User: A tryptophan sits on a helix in the binding site of my target, the replicative helicase inhibitor G39P N-terminal domain-containing protein from Bacillota.

The target sequence is: MQDTIIQLKALGQMPDSLTGNPAGELVSKYDELLIKVKTPLTEEEVEALIGIFPESTMYEVEWTLLHLVETYMKPELLSKYRNLISKCPSEEWRDTMKVRLDNWEKKNGRLI

The starting 68-residue minibinder is: MLSNYEIRLLKYLYDTDSENPELKERLASNPDFKILISQVDIPKSPSDFIDEKEYKAAERIIKKLEAQ

Folding the sequences together gives this model.
């Protein structure tokens, strides 16, 4: 697992900015690590990233995380990715990823 | 003032979304937009996932941009 993702996993689930007030330095640390992540991702790396979603939001930083996780998807990985999504600690982001995967499948599911 | 995180979301949609030309046109017409997105990086990711939650977030951020 790449060192950047080891560090993100060690930081853990992003603090929610709707119910808390995470320090700007911590928010910046998550963001700086996310933009350094290298693709393609392994299954283990995607699982680690899915584990760090905030409950709701951390000042929109979670959109970068989401876009990064979604780089994993290919037609042959569909059922594996659905299983990974189910591990997300946030109900809101788990549901969002499911809706977004359904959108992807509608556009790409005929390519297998 | 938009955060780097908010600008990144707009840049993602501008660069990758082929299904919303009205959004792209609205962003392109803002004189500050090209400057702002030149200052941030995004992961290269596909657009086939984009959903209504993302468009709602983008609309809120665009309104902040237009109010400047």

How do they meet?

Advisor: That tryptophan is target W63, surrounded by binder L9 from helix 1 and K53, E54 and A57 from helix 4. A binder loop runs past target H67 toward R100 and W104. All structures and binding effects here are predictions, not measurements.

User: Each round is compared with the running best, initially the starting design. Explain how L9→I, E19→W and A57→F change binding.

Advisor: They erode predicted binding and are dropped. Binder I9 still touches target W63, and the bulkier F57 reaches target E60 as well as W63, but W19 loses the salt bridge to target K107. Binder D48 also lets go of target W104. This round cannot single out one substitution as the cause.

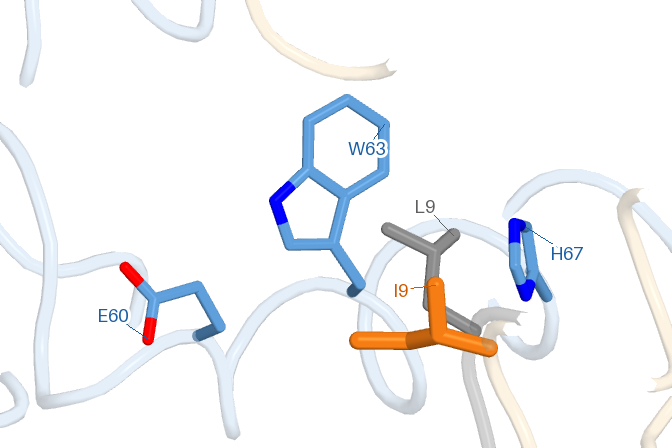
L9→I near target E60, W63 and H67, with the old side chain gray, the new one orange and target residues blue. Throughout, dashed lines are the polar contacts of just the one model drawn; some don't hold up in repeat predictions, and the text doesn't count them.

User: Give me a call on K44→E with F49→M: keep, cut, or indifferent?

Advisor: Keep; predicted binding improves, making this the running best. Binder loop position 44 only grazes target T71 either way. Flexible M49 retains the phenylalanine's contacts with target E70, R100 and W104, giving up M73, L101 and N103, while binder D48 gains a salt bridge to target K107. The loop may settle more comfortably, though either substitution could be responsible.

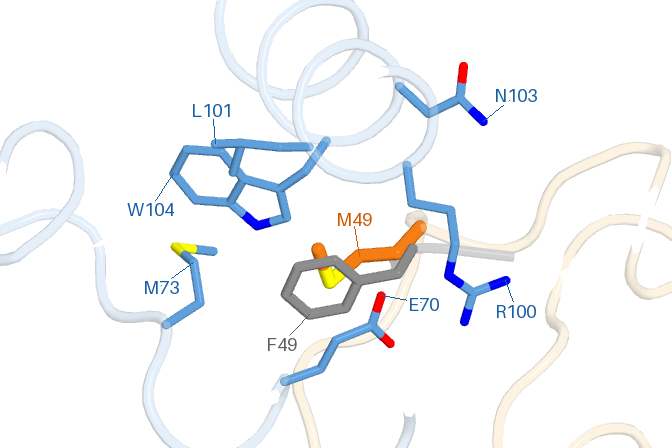
F49→M among target E70, M73, R100 and W104.

User: I wonder how E19→A, K53→Q and R60→S affect recognition of the target.

Advisor: Predicted recognition suffers greatly. The binder loses salt bridges from E19 to target K107, from K53 to target E92, and from R60 to target E60. Where the lysine lay against target W63, W93 and T96, glutamine merely brushes W63. Removing so much charge pairing probably explains the fall.

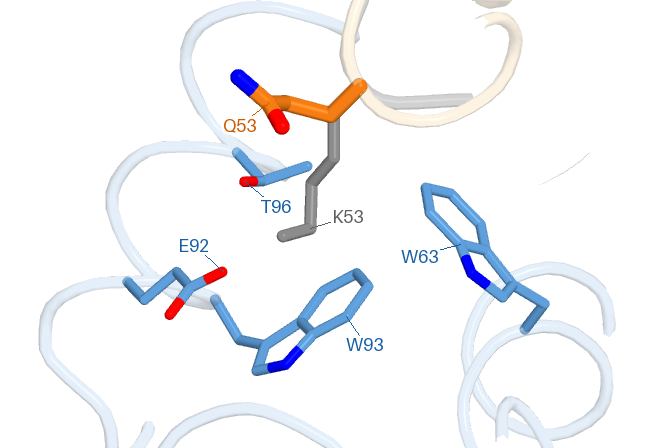
K53→Q beside target W63, E92, W93 and T96.

User: Do L9→R, D48→W and M49→Q weaken binding?

Advisor: Yes, severely, in the prediction. Binder R9 keeps target W63 and adds E60 and a hydrogen bond to T64, but neither new loop residue holds a steady contact. Gone are D48's links to target W104 and K107 and M49's packing against target E70, R100 and W104. The binder shifts, perhaps because its loop is unmoored.

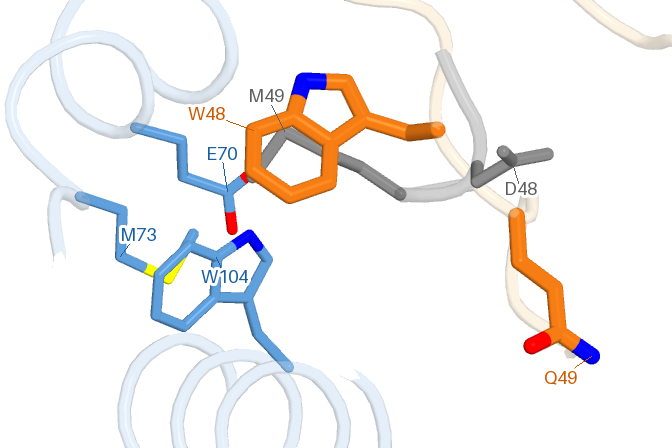
M49→Q and D48→W near target E70, M73 and W104, with the old binder laid onto the new pose.

User: Any binding penalty from E19→W alone?

Advisor: Yes, a predicted penalty. The binder's loop glutamate pairs with target K107, whereas the uncharged tryptophan finds no lasting partner. Nothing else changes at the interface, which suggests that this salt bridge is useful.

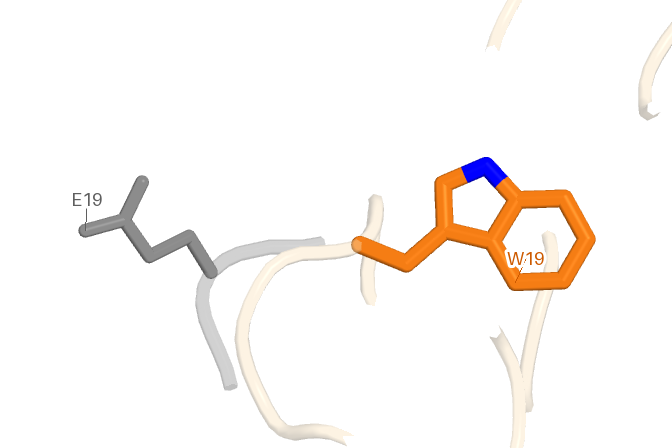
E19→W, with the old binder laid onto the new pose and no target residue close enough to draw.

User: Might the variant with L9→S, E44→S and K53→M be expected to bind more poorly?

Advisor: Yes, much poorer binding is expected. The binder cannot be placed reliably, so its new contacts are unknown. Binder L9 and K53 both lean on target W63 in the running best. Serine offers that ring little nonpolar surface, and methionine has no charge for target E92, so either could matter.

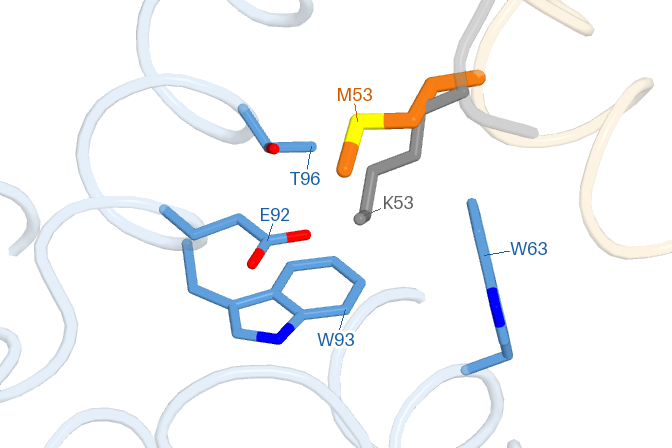
K53→M with target W63, E92, W93 and T96.

User: Briefly, how do P46→M, I50→N and K53→L change binding?

Advisor: They sharply erode modelled binding. Binder position 46 trades target M73 for T71, and position 50 loses its backbone hydrogen bond to target N103, just skimming R100. Binder L53 keeps target W63 but loses E92, W93 and T96. The missing charge and a rearranged loop may both contribute.

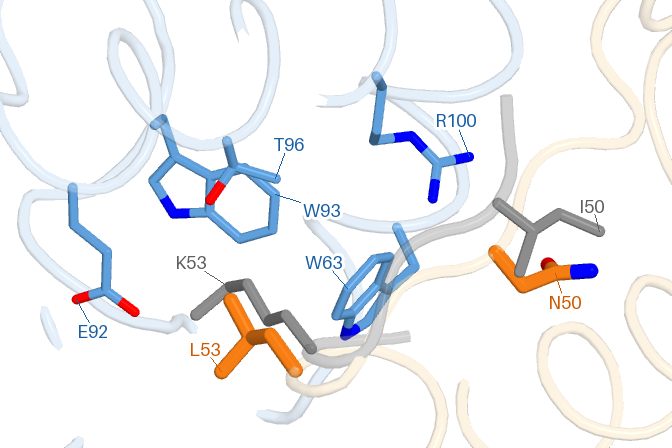
K53→L and I50→N near target W63, E92, W93, T96 and R100.

User: What is your call on E19→D with P43→K: keep, cut, or indifferent?

Advisor: Indifferent; predicted binding is about flat, so the running best stands. Binder D19, shorter but still acidic, preserves the salt bridge to target K107. In the binder loop, K43 keeps target L68 and exchanges H67 for hydrogen bonds to the backbone of target I35 and V37, possibly an even trade.

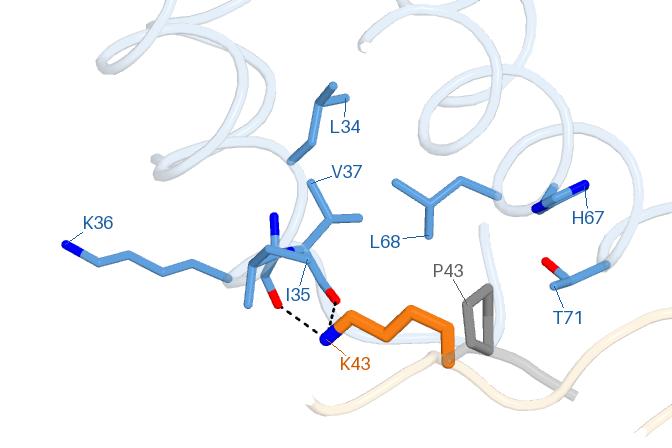
P43→K beside target I35, V37, H67 and L68.

User: Could you help me understand the effect of K53→R on recognition?

Advisor: Predicted recognition improves, and R53 joins the running best. Arginine retains target W63 and the E92 salt bridge, leaves W93, and hydrogen-bonds to T96, where lysine only rested. Its broad charged tip may suit this combination of partners. The binder loop adjusts too: S47 gains a hydrogen bond to target R100 as D51 loses its salt bridge there.

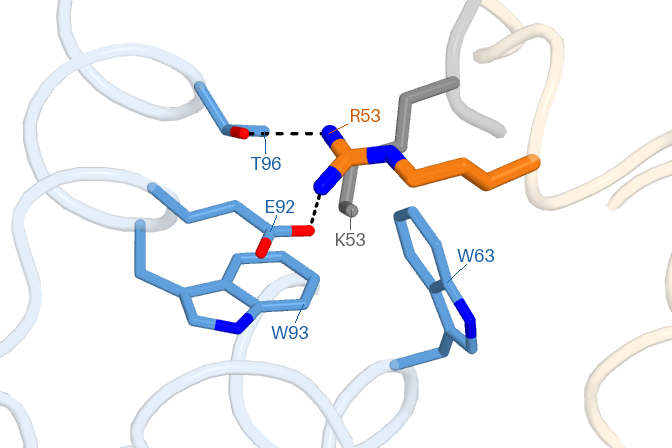
K53→R beside target W63, E92, W93 and T96.

User: Do Y5→H, R8→Y and E54→K weaken binding?

Advisor: Yes, the predicted loss is large, and no trustworthy arrangement emerges. In the running best, binder Y5 lies against target D31 and V61, and binder R8 bonds with target D31 and T64. Binder E54 touches target W63, hydrogen-bonds to H67 and pairs with R100. Tyrosine removes R8's charge and K54 could repel target R100, but their effects cannot be separated.

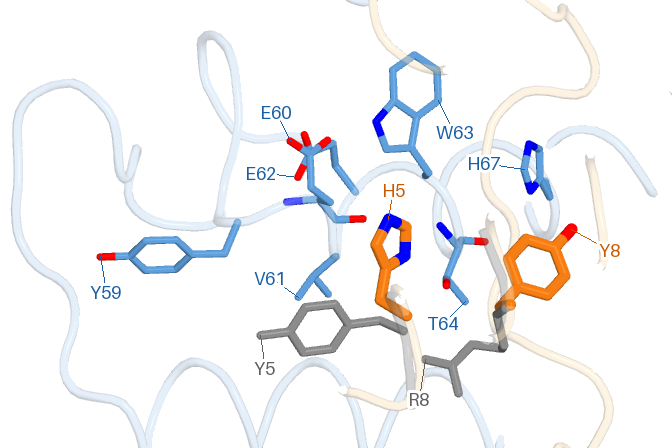
Y5→H and R8→Y near target Y59, V61 and T64, with the variant laid onto the earlier design's pose.

User: Any binding penalty from R53→V?

Advisor: Yes, there is a computed penalty. Valine still touches target W63, but it is short and nonpolar, and the E92 salt bridge and T96 hydrogen bond disappear. Some contacts elsewhere also rearrange. Hydrophobic contact alone seems insufficient at binder position 53.

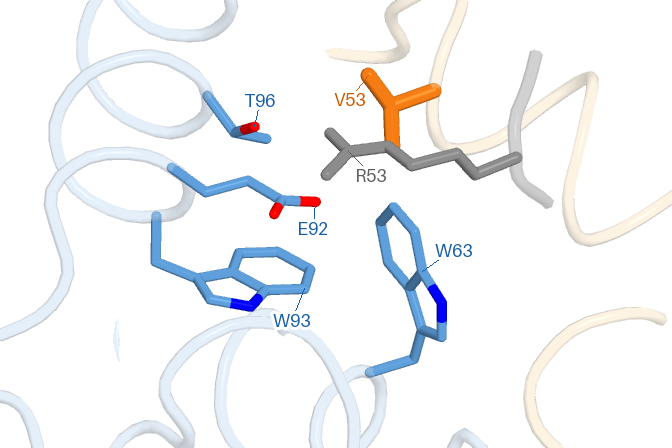
R53→V beside target W63, E92, W93 and T96.

User: Might the variant with Y12→S, P46→Q and R60→Y bind more poorly?

Advisor: Yes, far poorer binding is expected, with no dependable placement. At stake are binder Y12's contacts with target H67 and R100, binder P46's fit against target E70, M73 and W104, and binder R60's salt bridge to target E60. Losing an aromatic ring, loop rigidity or a charge could each hurt.

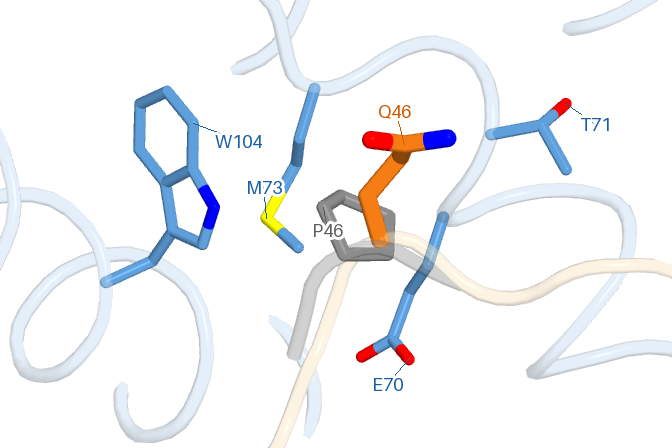
P46→Q with target E70, T71, M73 and W104.

User: Explain how R53→W changes binding.

Advisor: It erodes predicted binding drastically, leaving the binder's position uncertain. Tryptophan cannot replace arginine's salt bridge to target E92. Valine lacks that charge too and costs less, so the large rigid ring may also crowd the space beside target W63 and T96.

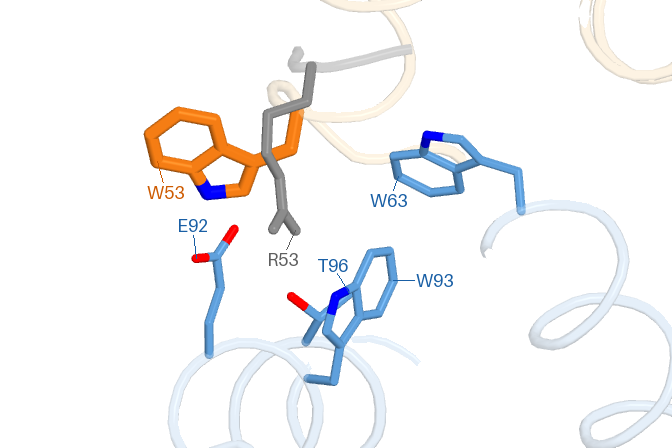
R53→W with target W63, E92, W93 and T96.

User: Give me a call on L9→V: keep, cut, or indifferent?

Advisor: Indifferent; modelled binding is essentially level, and L9 stays. From binder helix 1, leucine and valine both reach target W63, so this contact appears to tolerate a smaller hydrophobic side chain.

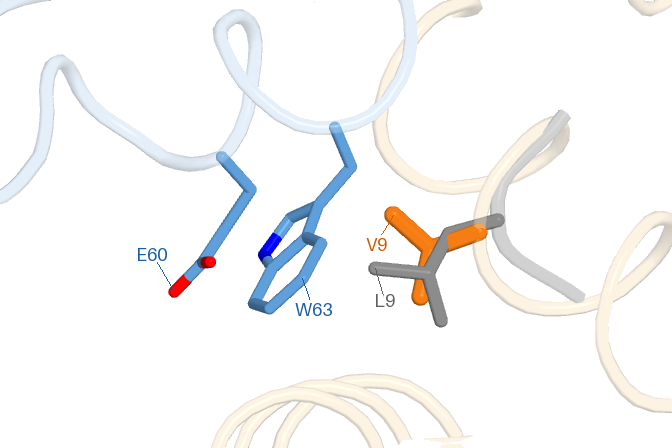
L9→V beside target E60 and W63.

User: I wonder what S45→M and D48→V do to recognition.

Advisor: Predicted recognition suffers badly, and the binder shifts. Binder M45 rests against target H67 and L68 but lacks serine's hydrogen bond to target E70. Binder V48 loses the salt bridge to target K107 and scarcely meets W104. These polar links may help position the loop in a way nonpolar replacements cannot.

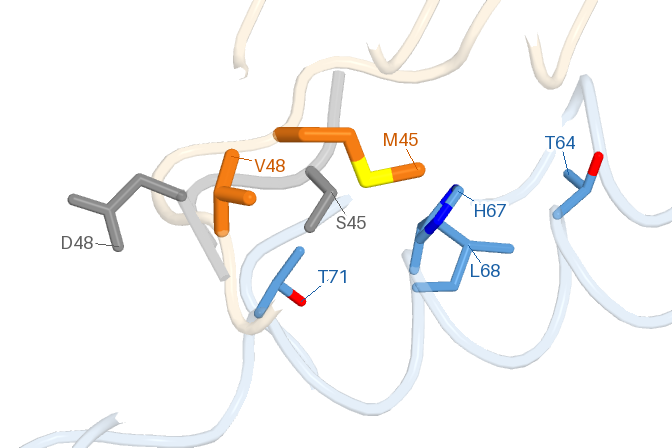
S45→M and D48→V near target T64, H67, L68 and T71, with the old binder laid onto the new pose.

User: Do S18→K, P43→Y and R53→K weaken binding?

Advisor: No, they strengthen it in the prediction, and all enter the running best. Binder Y43 keeps proline's contacts with target H67 and L68, adds T39 and T64, and hydrogen-bonds to the backbone of target L34 and V37. Binder K53 keeps the salt bridge to target E92 and regains W93, while position 18 has no steady partner before or after. Tyrosine's ring and hydroxyl are the likeliest source of the gain, though no round isolates them.

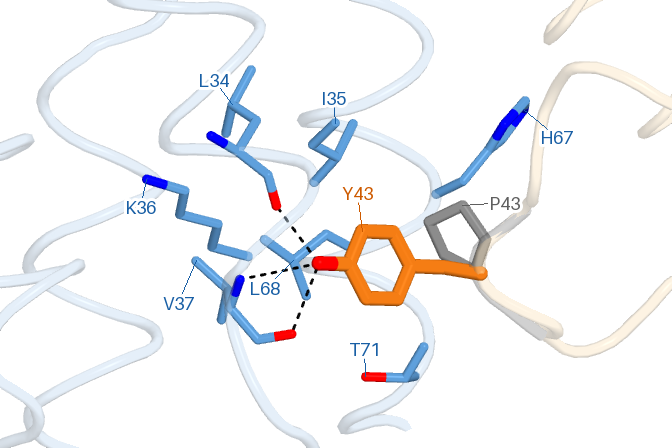
P43→Y beside target L34, V37, H67 and L68.

User: Any binding penalty from E6→L, E44→Q and E54→D?

Advisor: Yes, a heavy predicted penalty, with no reliable docking. In the running best, binder E6 touches target E60, and binder E44 hardly reaches target T71. Aspartate preserves binder E54's charge but may be too short to bond with target H67 and R100. That remains a guess, given the accompanying substitutions.

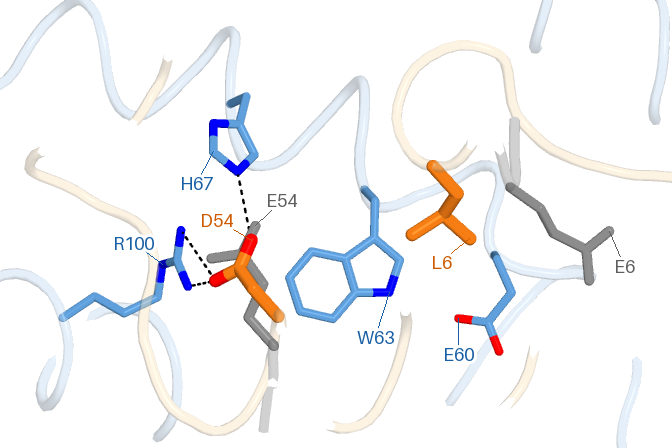
E54→D and E6→L with target E60, W63, H67 and R100.

User: Might the A57→L variant be expected to bind more poorly?

Advisor: Yes, much poorer binding is expected. On binder helix 4, leucine keeps alanine's contact with target W63 and adds E60, but binder E6 now sits unfavorably near that like-charged E60. Crowding and repulsion are plausible. Size cannot explain everything, since the earlier variant containing the larger F57 loses less.

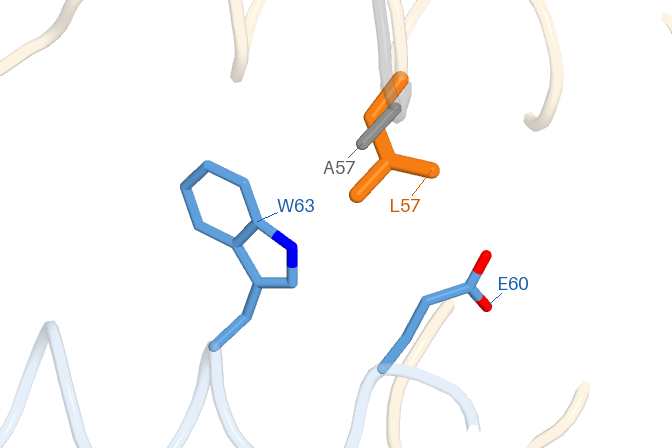
A57→L beside target E60 and W63.

User: Which design comes out best overall?

Advisor: The one carrying S18→K, P43→Y, K44→E and F49→M, with position 53 back at lysine. It is predicted to bind far better than the start, and its interface is modelled with confidence.

Its sequence is: MLSNYEIRLLKYLYDTDKENPELKERLASNPDFKILISQVDIYESPSDMIDEKEYKAAERIIKKLEAQ

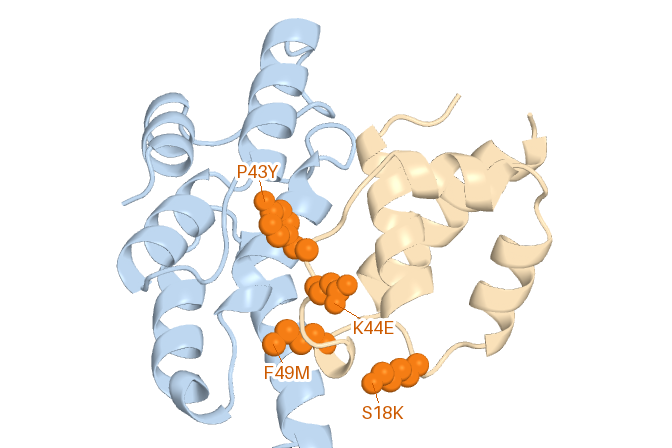
The whole final complex, with the target pale blue, the binder pale orange and side chains that differ from the start as orange spheres.

User: What does this target want from a binder?

Advisor: The predictions favor a close fit around target W63, bordered by complementary charges. Single substitutions give the clearest guidance for the binder: lysine or arginine at 53 for target E92, alanine at 57, and leucine or valine at 9. An acid at 19 appears to suit target K107.

Combined substitutions give more tentative support to the rest. In the binder loop, the predictions favor tyrosine at 43, reaching the target backbone, and methionine at 49 against target R100 and W104, along with S45, P46 and D48. On the binder helices, they favor keeping aromatic Y5 and Y12, and the charges of R8, E54 and R60 opposite target D31, R100 and E60, respectively.

They argue against valine or tryptophan at binder position 53, tryptophan at 19, enlarging A57, and replacing the loop's polar S45 and D48 together with hydrophobic side chains.